# Minibinder mutations at the interface with an NTF2 family protein

The target is a nuclear transport factor 2 (NTF2) family protein from the Terrabacteria group, possibly a single domain of it. Its site combines helices, strands and adjoining loops, and is rich in aromatic side chains.

Target sequence: MTQSISTTELALTKLAVRETVENYLNYLDNQDWEGIASCFTDDSESRYNHEEQILHGGKGVADWLHRLQAYSGTDHALSNLHIHIDGEVAFSDSRVIATVHWGDNGVGRASARAIRYRDELVQVDGVWRIRKRLHEPKWQYEALSAPLHLR

Starting 86-residue minibinder: SELSDHQKELVKKIKKTIKEIKEAEEGSEEWKNLRDLLYSFIFVFGRTADLDVLYEELDEEEIEVILSVIEEYDFDVDDVSNLNIG

Here is the predicted structure of the unmutated complex.
């Protein structure tokens, strides 16, 4: 009988869970719909906008998020993350500042929304995937923005 | 006035989505998802300009589809919950 989970093993497990949480945000900003879907179990249930929208499976989430195509750009920044491992289940409590842009003639607009995700994850074939999600928008603000050209 | 590059892109997406709605079976899951998507494009366009500006780019049949979506979804350009940020 091992005394078993070392502090190193626990840290590596939390990093693996964090990878799924961060990958979801990267897939959003790349509009990678298959990537978004892969973050979830097939039987997942995701409650978006304080349970106003209930989405089933990764496909359900990805299909709903096709609406991100309306914006000229998006940026989902992870601002804080807490992870708890309880046996074969992980819990992630993350805070995100999500910004969307529209307009491009030197003056545009941006909306920034503070969002909390409360996720329950399980492993499928060695990869942590979201089985339950609660998505809670907290507040939002708008500002003028300008697209920038690099180089 | 002349449309911005983003507004031109939205018009293209709106026209494409309307065509897909016409090809989908009315009431199917695909049809409903496409109407949701169309609503989102109309909403964001409405944040940039009066919808009369959009209608100048569309034919009568396309406008009829938009009006049906606006009525169904109880359109409100000021309802910030319709900003689907992810």

Binder helices 1 and 2 lie against target residues 66–72 and 102–104, while the C-terminal loop reaches target strand residues A98, V100 and R113. All structures and outcomes are computed, and none has been tested by experiment. Mutations always refer to the binder.

## The C-terminal loop and nearby helix positions

In trial 1, the L10→Q, F41→M and V80→A mutant looks like a step backward in predicted binding. It yields no reliable pose, so its contacts are unknown. L10 and F41 originally rest against target A70, and the V80 backbone hydrogen-bonds to target R113; any of the mutations could be responsible.

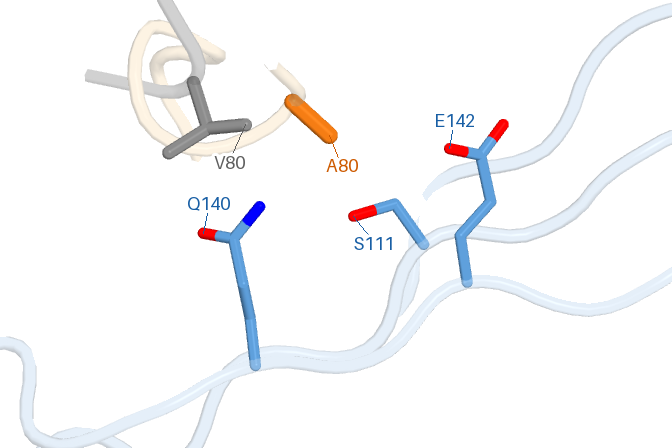
V80→A near target S111, Q140 and E142, with the old side chain gray, the new one orange and target residues blue. Each close-up shows one of several predicted models, with close polar atoms joined by dashes; some don't hold up in repeat predictions, and the text doesn't count them.

Trial 2's S81→T and N82→D variant is expected to bind on par with the running best, still the starting design. The original residues only graze target R113 and Y71, respectively, and their replacements make no lasting contact.

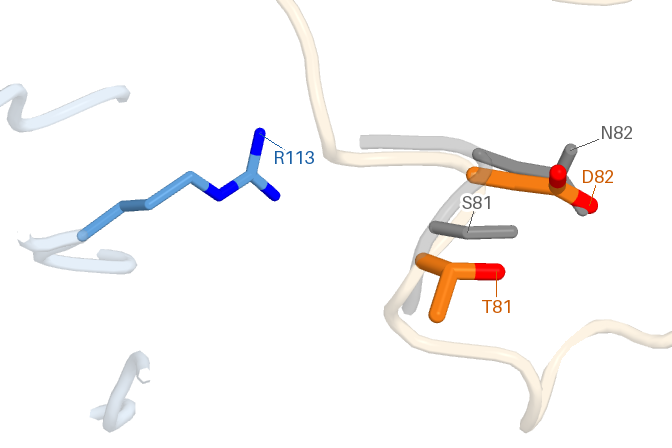
S81→T and N82→D beside target R113.

For the S81→Q variant of trial 3, the modelled interface binds no differently. Glutamine, despite its longer reach, brushes target R113 just as serine does.

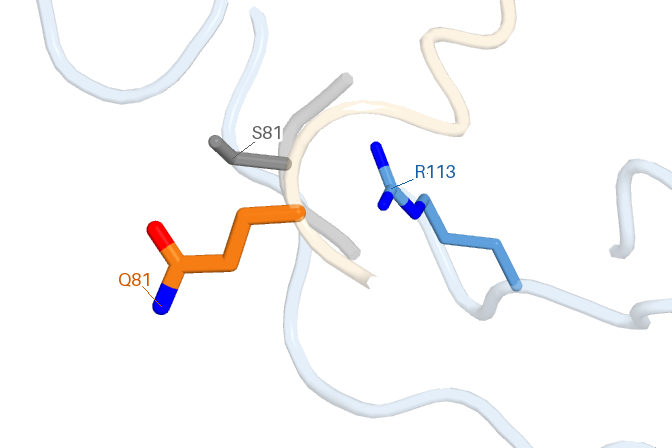
S81→Q beside target R113.

Compared with the running best, the binder carrying I85→Y in trial 4 gains predicted affinity. Tyrosine keeps the backbone hydrogen bond to target H76 and the packing against A98, V100 and R113. It adds packing against target S111 and A112 and hydrogen bonds to S111 and Q140, suggesting that a ring fills this space more fully. The mutation is carried forward.

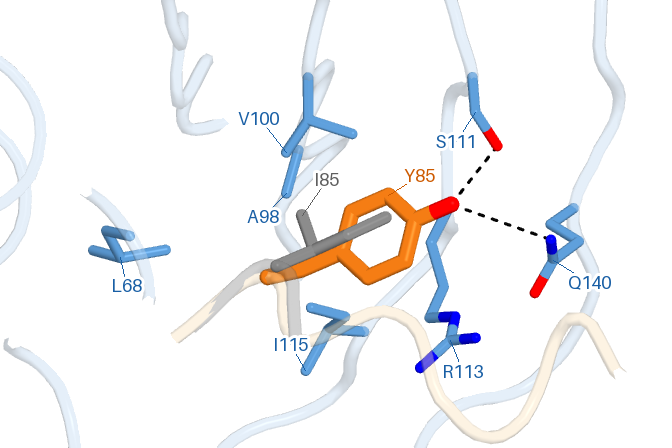
I85→Y among target A98, V100, S111, R113 and Q140.

When the binder takes on T48→S, V80→P and N84→V in trial 5, predicted binding improves, and all three are kept. Position 48 loosens its contact with target W102, as does position 80 with target R113 and Q140. V84 preserves asparagine's packing against target W64 and R67 and its backbone bond to Y71. Proline may stiffen the loop and valine may better suit the tryptophan, but neither effect is isolated.

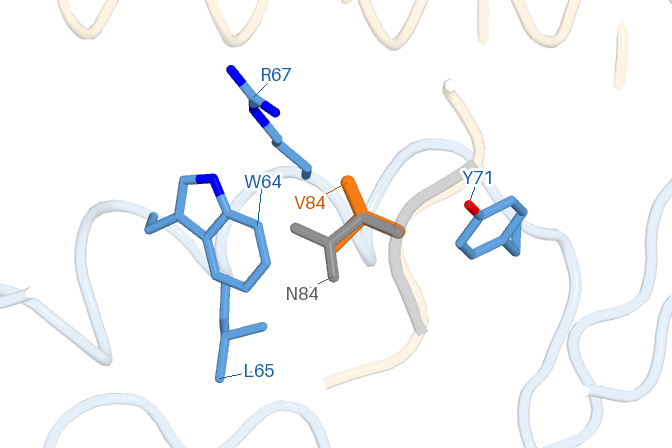
N84→V near target W64, L65, R67 and Y71.

## The helical face and the chain ends

In trial 6, the F41→H mutant is predicted to be a setback. Histidine lies against target Q69 and A70 as phenylalanine does, so the contacts alone do not explain the loss. A smaller, more polar ring probably covers the alanine methyl group less well.

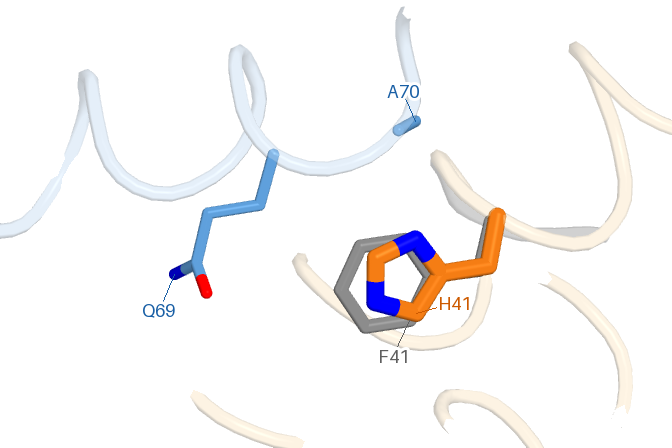
F41→H beside target Q69 and A70.

Trial 7's D36→G variant is expected to bind more strongly than the running best, and replaces it. Glycine gives up aspartate's salt bridge and packing with target R67, while binder L37 gains contact with that arginine. Removing the side chain may let R67 settle against the helix, which would outweigh the lost charge pair.

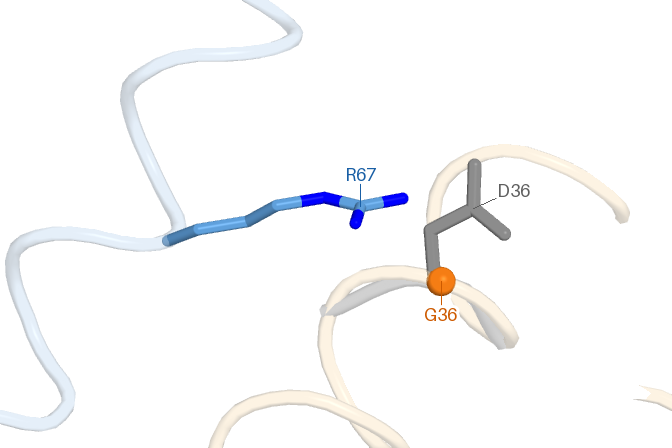
D36→G beside target R67.

For the H6→F and G86→D variant of trial 8, the modelled interface binds far worse. F6 touches target Y71, W102 and G103 but lacks histidine's hydrogen bonds to A70 and D104. D86 trades glycine's backbone bonds to target Y24, Y48 and Y117 for a hydrogen bond and packing with Y117 alone. Both mutations remove polar contacts, so either could account for the drop.

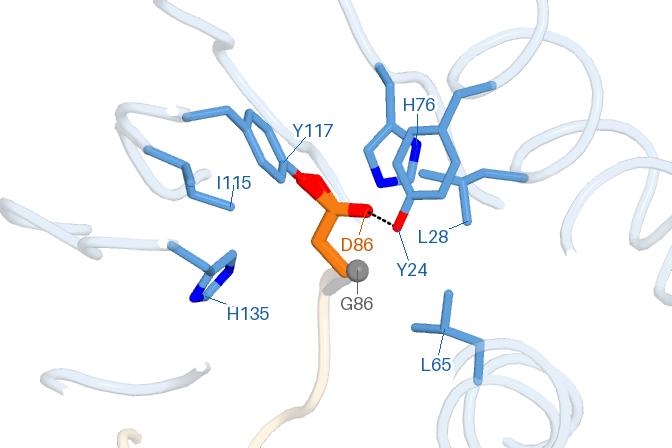
G86→D among target Y24, L28, H76, Y117 and H135.

Relative to the running best, the binder carrying D5→S in trial 9 shows no change in predicted affinity. Serine removes a negative charge near target D104 and makes a backbone hydrogen bond to it, which suggests that the original repulsion costs little.

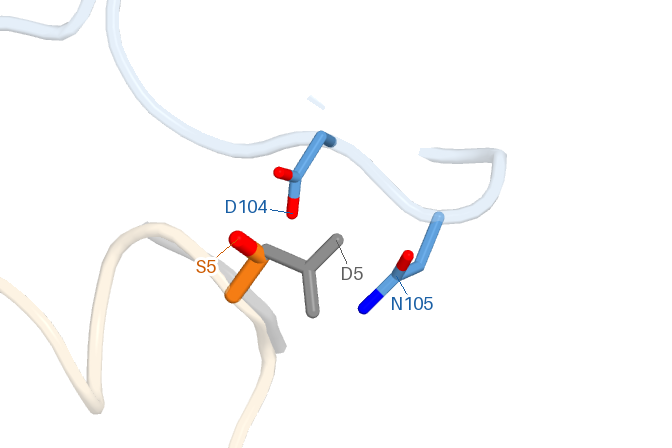
D5→S near target D104 and N105.

## The strand-facing loop and the periphery

With I14→S and Y85→F in trial 10, the computed result is improved binding, and both are retained. Neither residue at position 14 holds a contact with the target. F85 loses the hydrogen bond to target S111 but keeps the ring's packing and extends it to Q140. The hydroxyl thus appears dispensable, although the gain cannot be assigned to either mutation alone.

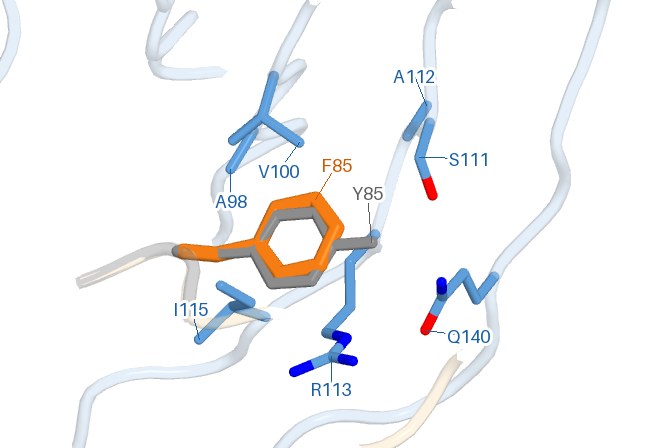
Y85→F among target A98, V100, S111, R113 and Q140.

In trial 11, the L83→Q mutant looks like a step down in predicted binding. Glutamine keeps the backbone bond to target R113 and adds a hydrogen bond to Q140, but forfeits leucine's packing against Y71 and W102. The new polar contact apparently cannot replace nonpolar cover on these rings.

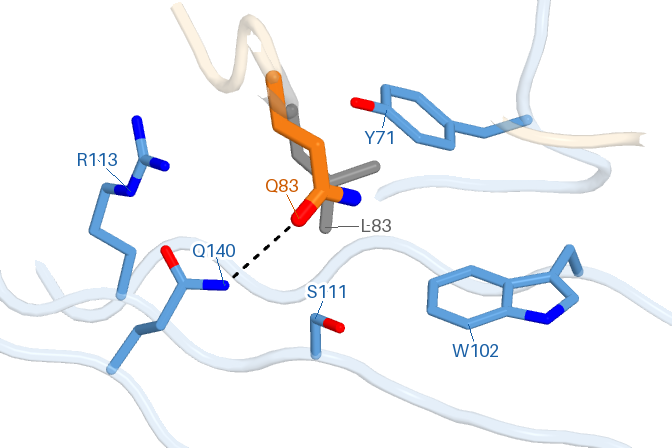
L83→Q near target Y71, W102, R113 and Q140.

Trial 12's D5→E variant is expected to match the running best. The backbone bond to target D104 persists, and the like charges are no longer close. As with serine, easing the repulsion brings no evident benefit.

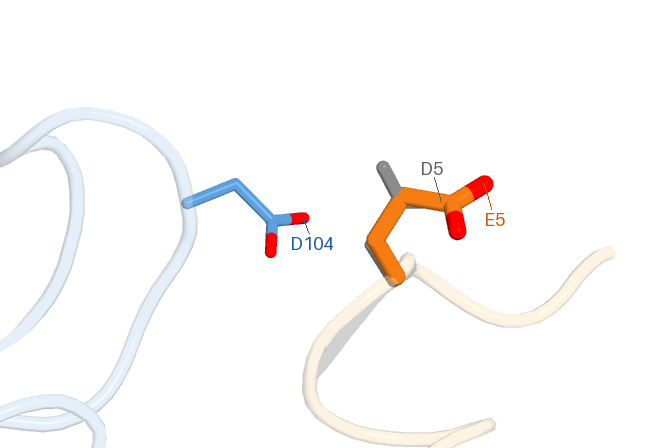
D5→E beside target D104.

For the I42→V variant of trial 13, modelled binding is essentially unchanged. Neither side chain engages the target consistently, and the binder seems to tolerate the smaller one.

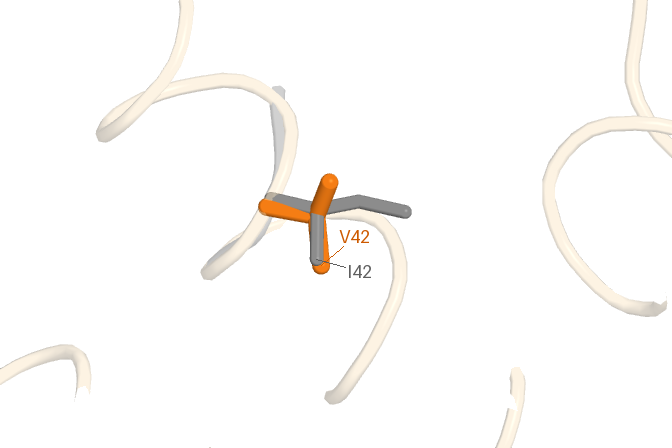
I42→V, with no target residue close enough to draw.

Against the running best, the binder carrying S81→E and L83→I in trial 14 loses predicted affinity. E81 lacks serine's backbone bond to target R113, and I83 still meets target Y71 but no longer W102. Leucine's shape may therefore matter as well as its hydrophobicity, though the accompanying mutation leaves this uncertain.

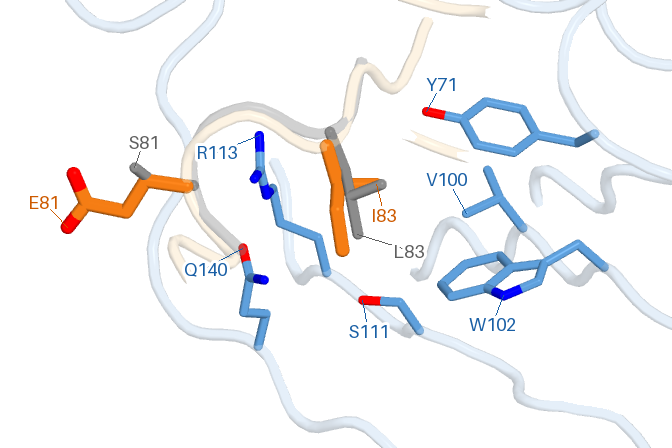
L83→I and S81→E near target Y71, W102, R113 and Q140.

When the binder takes on E9→R, I70→K and F85→Y in trial 15, predicted binding weakens. R9 forms new hydrogen bonds to the backbone of target Q69 and Y71, while Y85 regains the bond to target S111 and loses packing against Q140. Binder position 70 has no stable target contact before or after, but lysine there could disturb the binder's own fold. The individual effects cannot be separated.

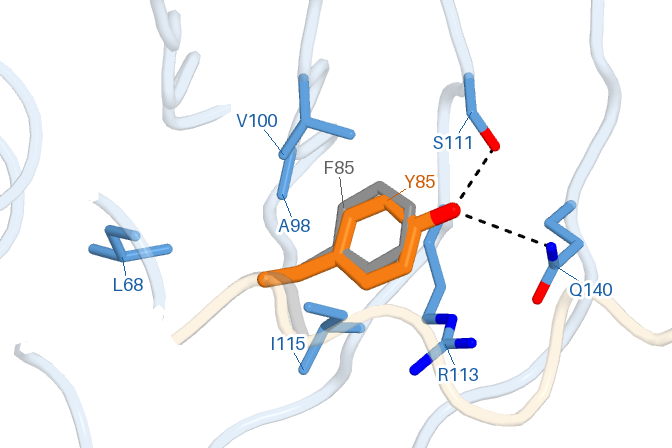
F85→Y among target A98, V100, S111, R113 and Q140.

In trial 16, the S40→W, L83→Y and F85→Y mutant looks like a large step backward in predicted binding. W40 keeps serine's contact with target R67, bonds to its backbone and reaches Y71. Y83 touches target W102 and S111 but loses Y71 and the backbone bond to R113, and Y85 again exchanges target Q140 for a bond to S111. Binder V44 also loses target W102, so the added bulk may collectively crowd the interface.

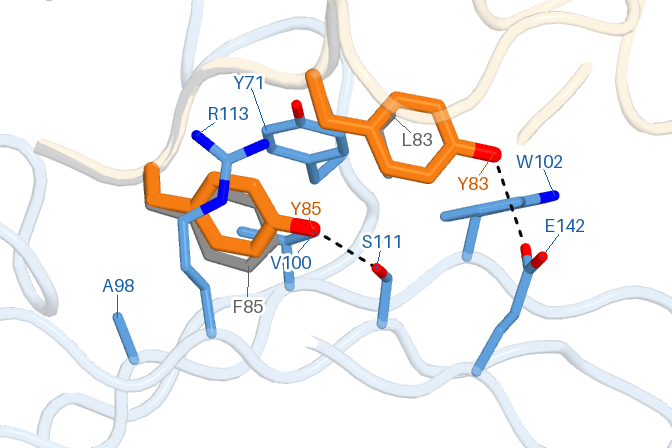
F85→Y and L83→Y near target Y71, V100, W102, S111 and R113.

## The interface as a whole

The best design comes from trial 10 and carries I14→S, D36→G, T48→S, V80→P, N84→V and I85→F relative to the start. It is predicted to bind far better than the starting design, with a confidently modelled interface.

Final sequence: SELSDHQKELVKKSKKTIKEIKEAEEGSEEWKNLRGLLYSFIFVFGRSADLDVLYEELDEEEIEVILSVIEEYDFDVDDPSNLVFG

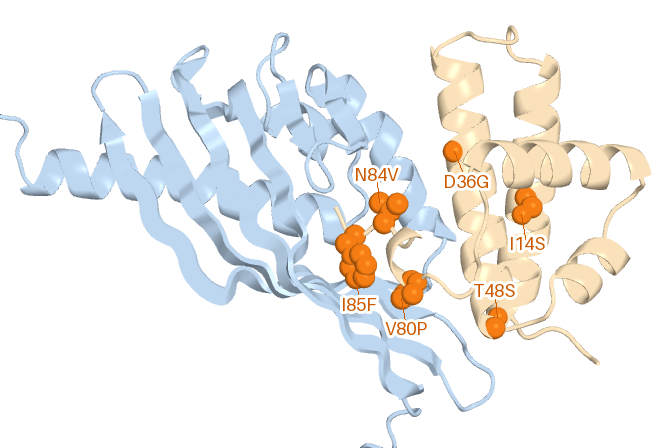
The final complex, with the target pale blue, the binder pale orange and side chains that differ from the start as orange spheres.

The predictions favor an aromatic ring at binder position 85, against target A98, V100 and S111–R113, and leucine at 83, spanning target Y71 and W102. The best loop also has P80, V84 and a terminal G86 whose backbone bonds to target tyrosines, though these residues were varied only in combinations.

On the binder's helices, the predictions favor phenylalanine over histidine at 41, facing target Q69 and A70, and glycine over aspartate at 36, despite the lost salt bridge. The best design also retains hydrogen bonding from H6 and nonpolar contacts from L10 and V44. Positions 5, 42 and 81 tolerate the single mutations tried. The models disfavor polar replacements at 41 and 83 and, on evidence from combined mutations, phenylalanine at 6 with aspartate at 86, or bulky rings at both 40 and 83.